# Design review: a minibinder for a bacterial DUF971 protein

The surface covered in this work, on a bacterial DUF971 domain-containing protein, consisted mostly of β-strands, with adjoining loops and a little helix. It mixed charged and polar side chains with a few hydrophobic ones. Every structure and binding effect described here came from computation, not measurement.

Target sequence: MDPKQIDTDDQGRLRISWKDGQTTHYTPRQLRLACPCAQCVEEWTGAKLLDPDTVPENILLLETELVGRYALNFKWSDFHSTGIFSFDMLRRMAGLEP

Starting binder, 76 residues: MSRTIKRIVSPEEREQAERVAEALRRMTGENVYVKPLDKDADGTPMFNVTYEGPAENEPIVDAAFHDPEAAIRAAA

Each mutant was built on the best design so far, the incumbent, and compared with it.

## I8M and E58Q

The first mutant changed I8 in the binder's first strand and E58 in its second helix. Neither had contacts to assign, because the starting design could not be placed reliably on the target. Relative to that design, the double mutant was predicted to bind far better, and it became the incumbent.

M8 lay against target P3, K4 and L66 and made a backbone hydrogen bond with K4. Q58 hydrogen-bonded to target D7. A flexible hydrophobic chain and a neutral amide plausibly suited these neighbors, but this mutant could not divide the credit.

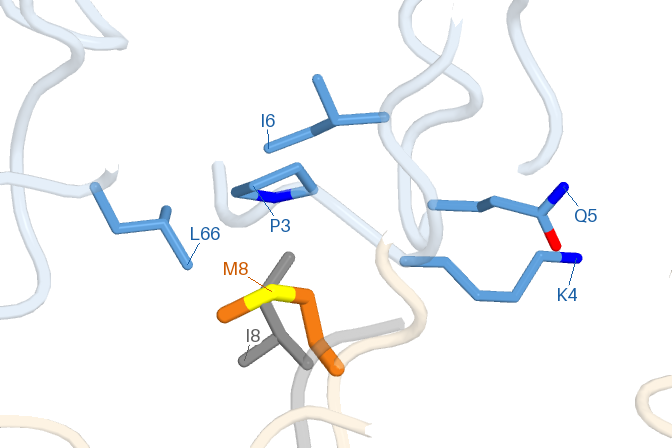
I8M beside target P3, K4, Q5, I6 and L66, with the old side chain in gray, the new one in orange and target residues in blue. Each close-up shows one of several predicted models, with close polar atoms joined by dashes; the discussion ignores those that don't recur across predictions.

## R7D

Binder R7, in the first strand, rested against target K4 and Q5 and hydrogen-bonded to Q5, though its positive charge sat near that of K4. R7D was predicted to be unfavorable for binding and was dropped.

The aspartate formed a salt bridge with K4 but lost the packing and the hydrogen bond. Arginine's reach apparently mattered more than matching the charges.

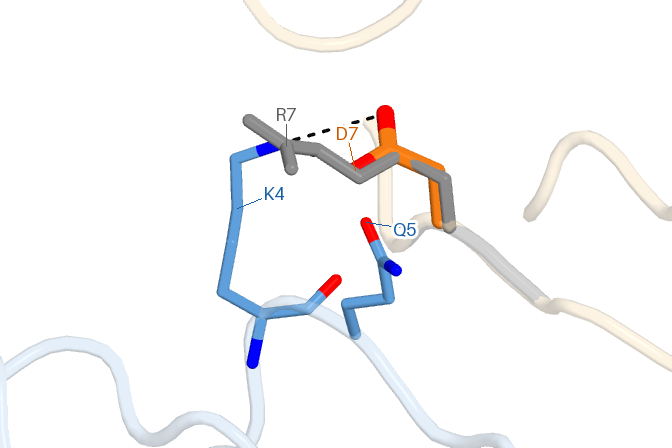
R7D with target K4 and Q5.

## H66E

Binder H66, in the second helix, had no lasting contact with the target. The H66E mutant was predicted to bind more avidly than the incumbent, and took its place.

E66 formed a salt bridge with target K4, while binder R3 lost a hydrogen bond to the backbone of target D9. The gain may have come from reaching the lysine without giving up R7.

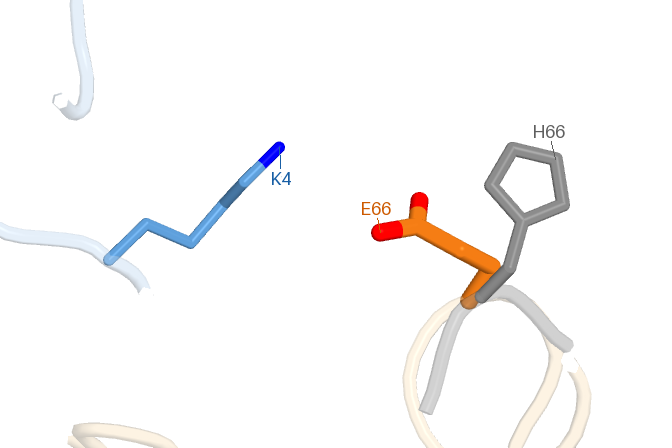
H66E with target K4.

## F65Q

The neighboring helix residue, binder F65, only grazed target Q5. Following F65Q, the binder was predicted to bind far more weakly, and the swap was discarded.

The mutant had no dependable binding position. So light a contact hardly explained this; the aromatic ring may instead have supported the binder's own fold.

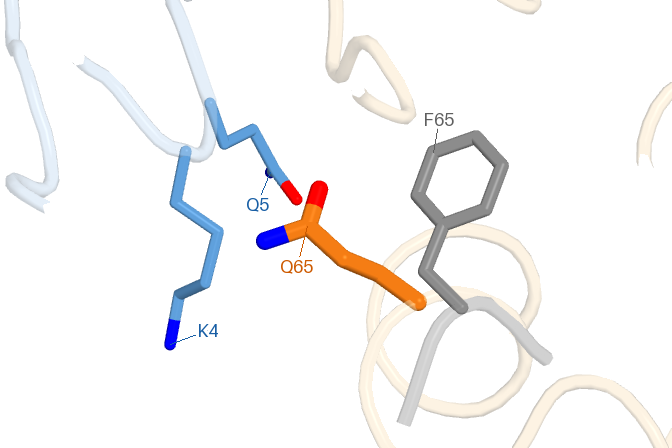
Superposed view of F65Q with target K4 and Q5.

## D42Q

Binder D42 sat in a loop and formed a salt bridge with target R69. Relative to the incumbent, D42Q was expected to bind about the same, so D42 stayed.

The glutamine made no persistent contact, and binder R3 regained its hydrogen bond to the backbone of target D9. Either the salt bridge was worth little or the recovered bond offset its loss.

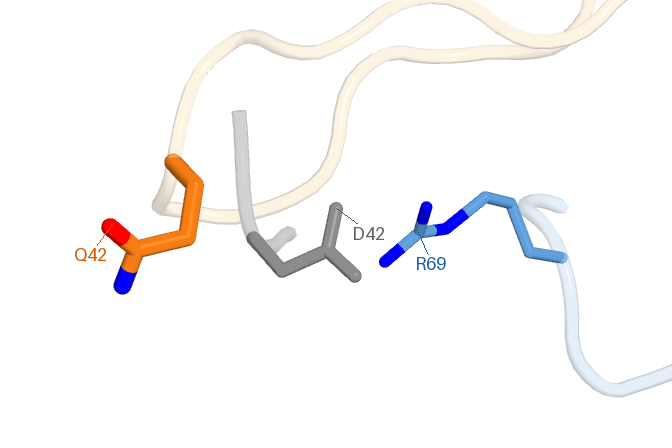
D42Q with target R69.

## Q58E

This swap restored the original glutamate at binder Q58, which hydrogen-bonded to target D7. Q58E was computed to be highly unfavorable for binding and was rejected.

As with the starting design, no reliable placement emerged. Glutamate lacks the amide's hydrogen-bond donor and would put a negative charge beside D7, a likely cause. The reversal showed that Q58 mattered in the model, while leaving the contribution of M8 open.

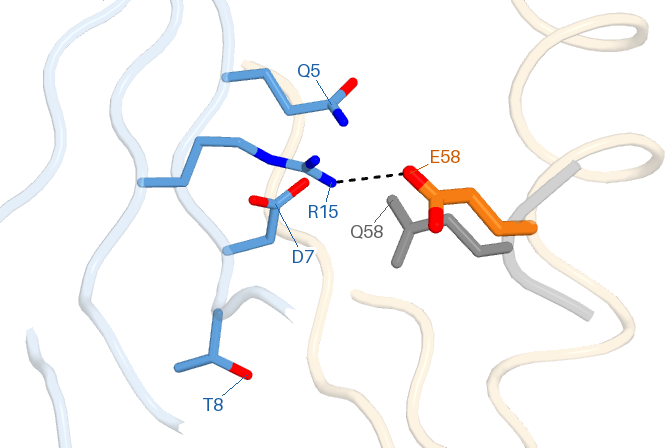
Q58E with target Q5, D7, T8 and R15.

## D42N and E66H

Both of these binder residues formed salt bridges, D42 with target R69 and E66 with target K4. The double mutant was expected to bind far less avidly than the incumbent, which was retained.

The binder docked differently. N42 merely brushed R69, while H66 lay against target D9 and R15 and hydrogen-bonded to R15. The earlier single swaps made E66H the stronger suspect, but asparagine was never tried alone at position 42.

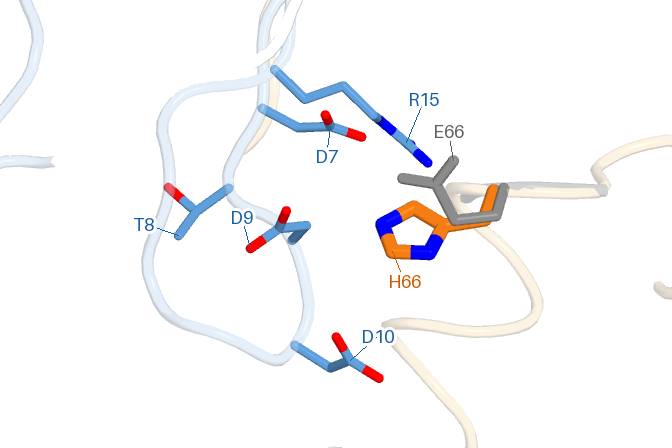
Superposed view of E66H with target D7, T8, D9, D10 and R15.

## F65A

Alanine replaced binder F65, whose ring made only glancing contact with target Q5. Following F65A, modelled binding was far weaker, and phenylalanine was kept.

Again the binder could not be docked with confidence. A polar replacement and a small nonpolar one had fared alike, suggesting a need for hydrophobic bulk, perhaps to brace the helix against the rest of the binder.

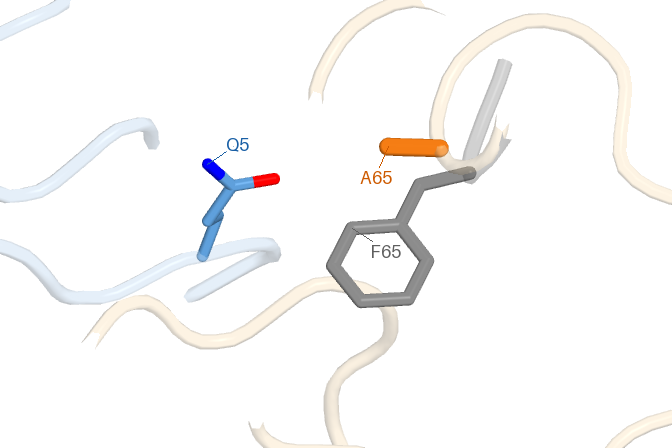
Superposed view of F65A with target Q5.

## I5V and Q58S

Binder I5, in the first strand, leaned on target Q5 and D7, and Q58 hydrogen-bonded to that same D7. Relative to the incumbent, I5V with Q58S was predicted to bind far worse. Neither swap was kept.

V5 preserved the packing, but S58 no longer engaged the target, and binder D62 lost its hydrogen bond to target Q5. Binder R3 gave up its bonds to target D10 and the T8 backbone for a salt bridge with D7. Serine may have been too short, though the smaller valine could also have contributed.

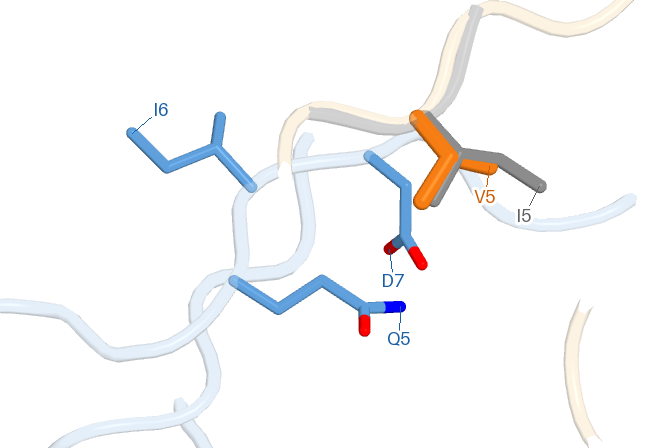
I5V with target Q5, I6 and D7.

## I5T

Here binder I5, which sat against target Q5 and D7, was changed alone. I5T was predicted to be unfavorable for binding and was set aside.

Threonine touched the same residues, and binder K6 gained contact with target L66, but the hydrogen bond from binder Q58 to D7 disappeared. The smaller, more polar side chain may have supported that neighboring interaction less well.

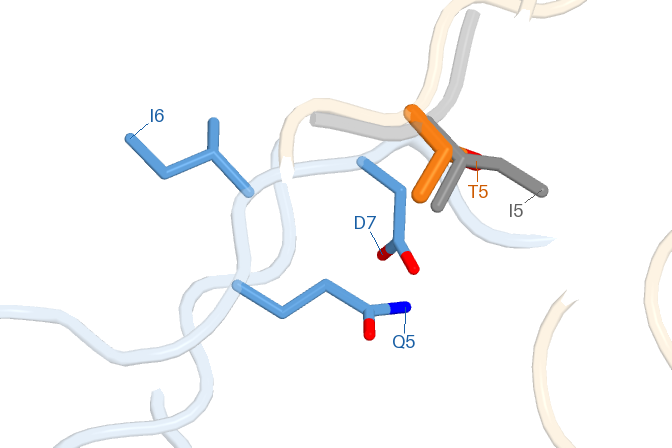
I5T with target Q5, I6 and D7.

## L37V

Binder L37, a loop residue, rested on target L66. The L37V mutant was expected to bind about as well as the incumbent and did not replace it.

Valine still reached L66, and binder R3 picked up the hydrogen bond to the backbone of target D9. The position seemed not to need leucine's full length.

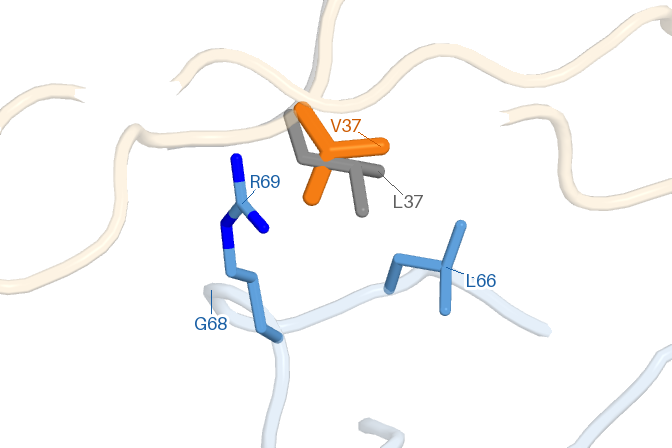
L37V with target L66, G68 and R69.

## I5L

This swap replaced binder I5 with its isomer at the contact with target Q5 and D7. Following I5L, the binder was expected to bind far more weakly, so isoleucine remained.

No credible complex was obtained. Leucine is similarly hydrophobic but branches farther from the backbone. Since valine and threonine had both kept the local packing, β-branching, which favors strands, probably helped here, with isoleucine also supplying the bulk.

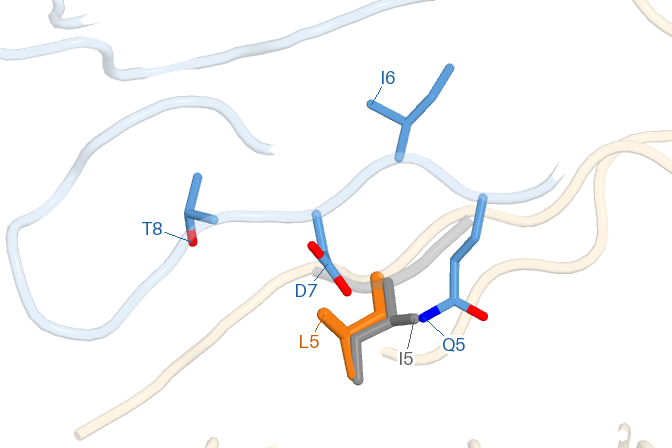
Superposed view of I5L with target Q5, I6, D7 and T8.

## K6L

Binder K6, in the first strand, made a backbone hydrogen bond with target I6. Relative to the incumbent, K6L was predicted to bind about the same, and it was not adopted.

Leucine kept that bond and added packing against target I6 and L66, while binder E66 lost its salt bridge with target K4. These changes may have cancelled, or the backbone may have mattered more than the side chain.

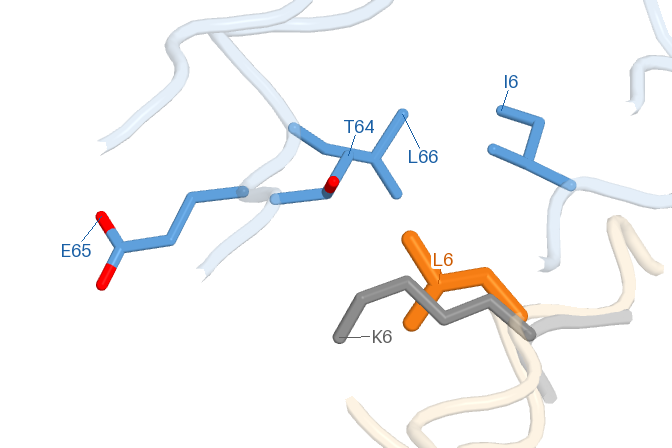
K6L with target I6, T64, E65 and L66.

## L37D

Aspartate replaced binder L37, the loop residue touching target L66. L37D was predicted to be highly favorable for binding and became the incumbent.

D37 itself had no stable contact with the target. Instead, binder P45 settled against L66, binder M46 made a backbone hydrogen bond with target G68, and binder R3 regained its bond to the backbone of target D9. The salt bridge from binder E66 to target K4 was lost, so it was apparently dispensable here.

The benefit looked indirect. Leucine and valine had both occupied L66, and a side chain that prefers water may have freed the loop to fit more closely.

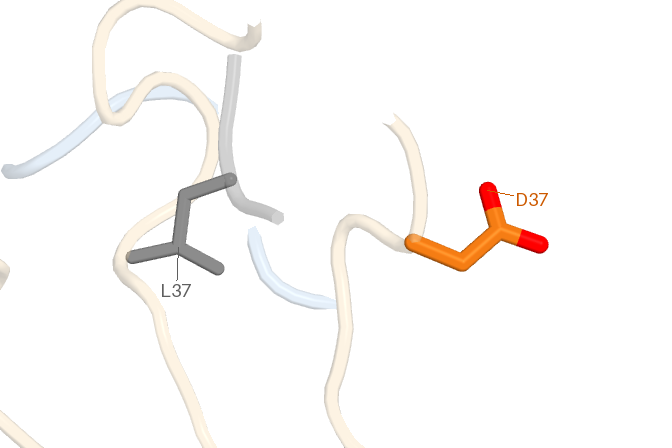
Superposed view of L37D, with no target residue near enough to draw.

## E13T

Binder E13 lay in the first helix, without any regular target contact. The E13T mutant was predicted to bind far less avidly than the new incumbent and was discarded.

The model gave it no trustworthy placement, which the interface contacts did not explain. Threonine suits helices less well than glutamate and may have unsettled the binder itself.

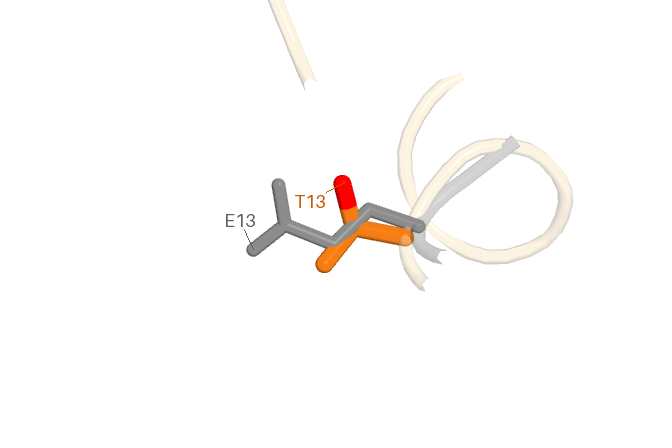
Superposed view of E13T, with no target residue near enough to draw.

## M8L and Q58L

Binder M8 now nestled among target P3, K4, I6 and L66, with its backbone bonded to K4, and Q58 still hydrogen-bonded to target D7. Following M8L and Q58L together, predicted binding was far weaker. Neither was carried forward.

L8 kept all but the P3 contact, while L58, whose side chain cannot hydrogen-bond, fell away from the target. Binder R3 lost its bonds to target D10 and the D9 backbone, and binder P45 left target L66. Losing the amide fitted the other results at position 58, but M8L could not be cleared.

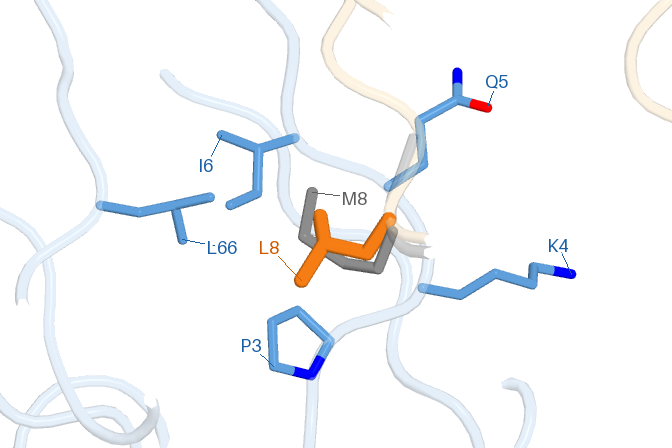
M8L with target P3, K4, Q5, I6 and L66.

## K6T

In this incumbent, binder K6 formed a salt bridge with target E65 as well as its backbone bond with target I6. By comparison, K6T was computed to bind about the same, and lysine stayed.

Threonine kept the backbone bond, but both position 6 and binder K35 lost their salt bridges with E65. Together with K6L, this suggested that strand pairing was the position's main job.

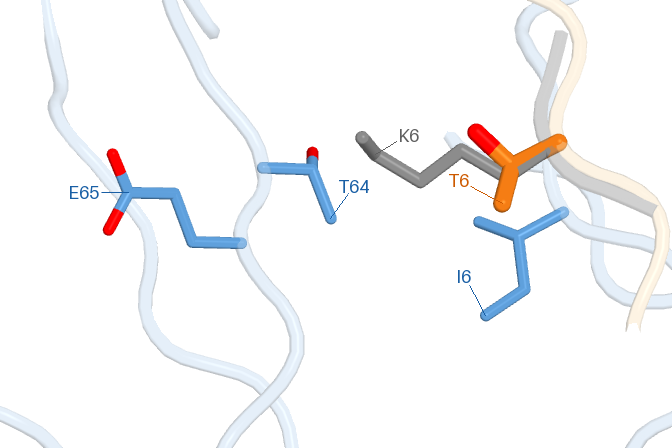
K6T with target I6, T64 and E65.

## G43A

Binder G43, in the loop, hydrogen-bonded through its backbone to target R69. G43A was computed to be highly unfavorable for binding and was rejected.

The binder took up a different position, with alanine only skimming target L66, G68 and R69. Glycine permits backbone angles that other residues resist, so even a methyl group may have distorted the loop.

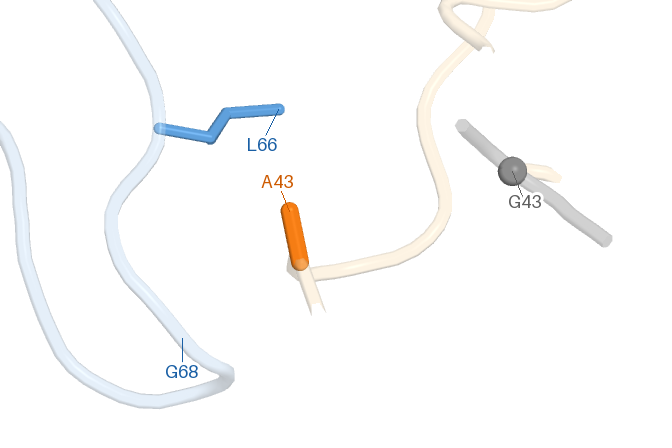
Superposed view of G43A with target L66 and G68.

## I5N and G43Q

This mutant changed binder I5, which lay against target Q5 and D7, and G43, whose backbone bonded to target R69. It was expected to bind far less avidly than the incumbent and was not kept.

The docking shifted, putting N5 against target T8 and Q43 against target L66. Both positions had been sensitive to single swaps, so either change could have been responsible.

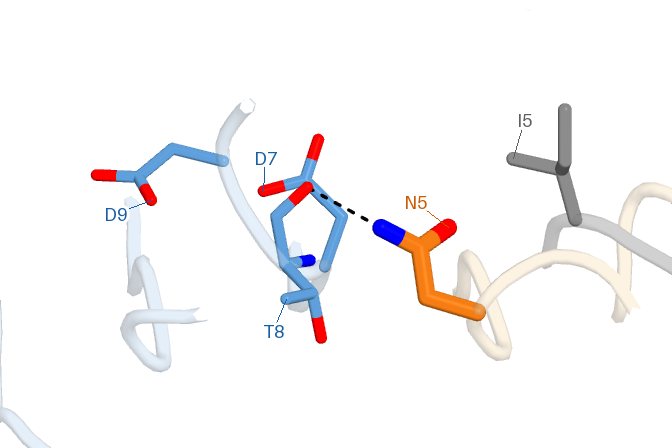
Superposed view of I5N with target D7, T8 and D9.

## The final design

The best design carried I8M, L37D, E58Q and H66E. It was predicted to bind far better than the start, with a confidently modelled interface.

Final sequence: MSRTIKRMVSPEEREQAERVAEALRRMTGENVYVKPDDKDADGTPMFNVTYEGPAENQPIVDAAFEDPEAAIRAAA

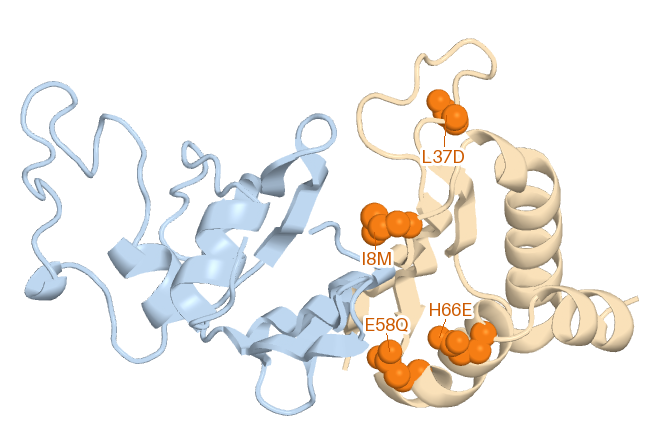
The final complex, with the target in pale blue, the binder in pale orange and side chains that differ from the start as orange spheres.

## What this target wanted

The predictions favored a binder strand paired with the target's first strand, through backbone bonds from binder positions 6 and 8 to target I6 and K4. Position 6 tolerated different side chains. The model preferred β-branched, hydrophobic isoleucine at position 5, and arginine over aspartate at 7 despite the nearby target K4. Methionine at 8 covered target P3, I6 and L66, though it was never tested alone. Binder R3 extended the interface to target T8, D9 and D10.

On the binder's second helix, the predictions favored a neutral amide at 58 facing target D7, accompanied by D62 bonding to target Q5. Glutamate was preferred to histidine at 66, although its salt bridge did not persist.

In the binder's loop, they favored aspartate at 37 and glycine at 43, with P45 against target L66 and M46 bonded to target G68 and resting on R69 and F87. The salt bridges to target E65 and R69 appeared expendable.

The predictions argued against an acid at binder position 58, a side chain at 43, and departures from isoleucine at 5. They also cautioned against treating binder F65 and E13 as free positions simply because they made little or no contact with the target.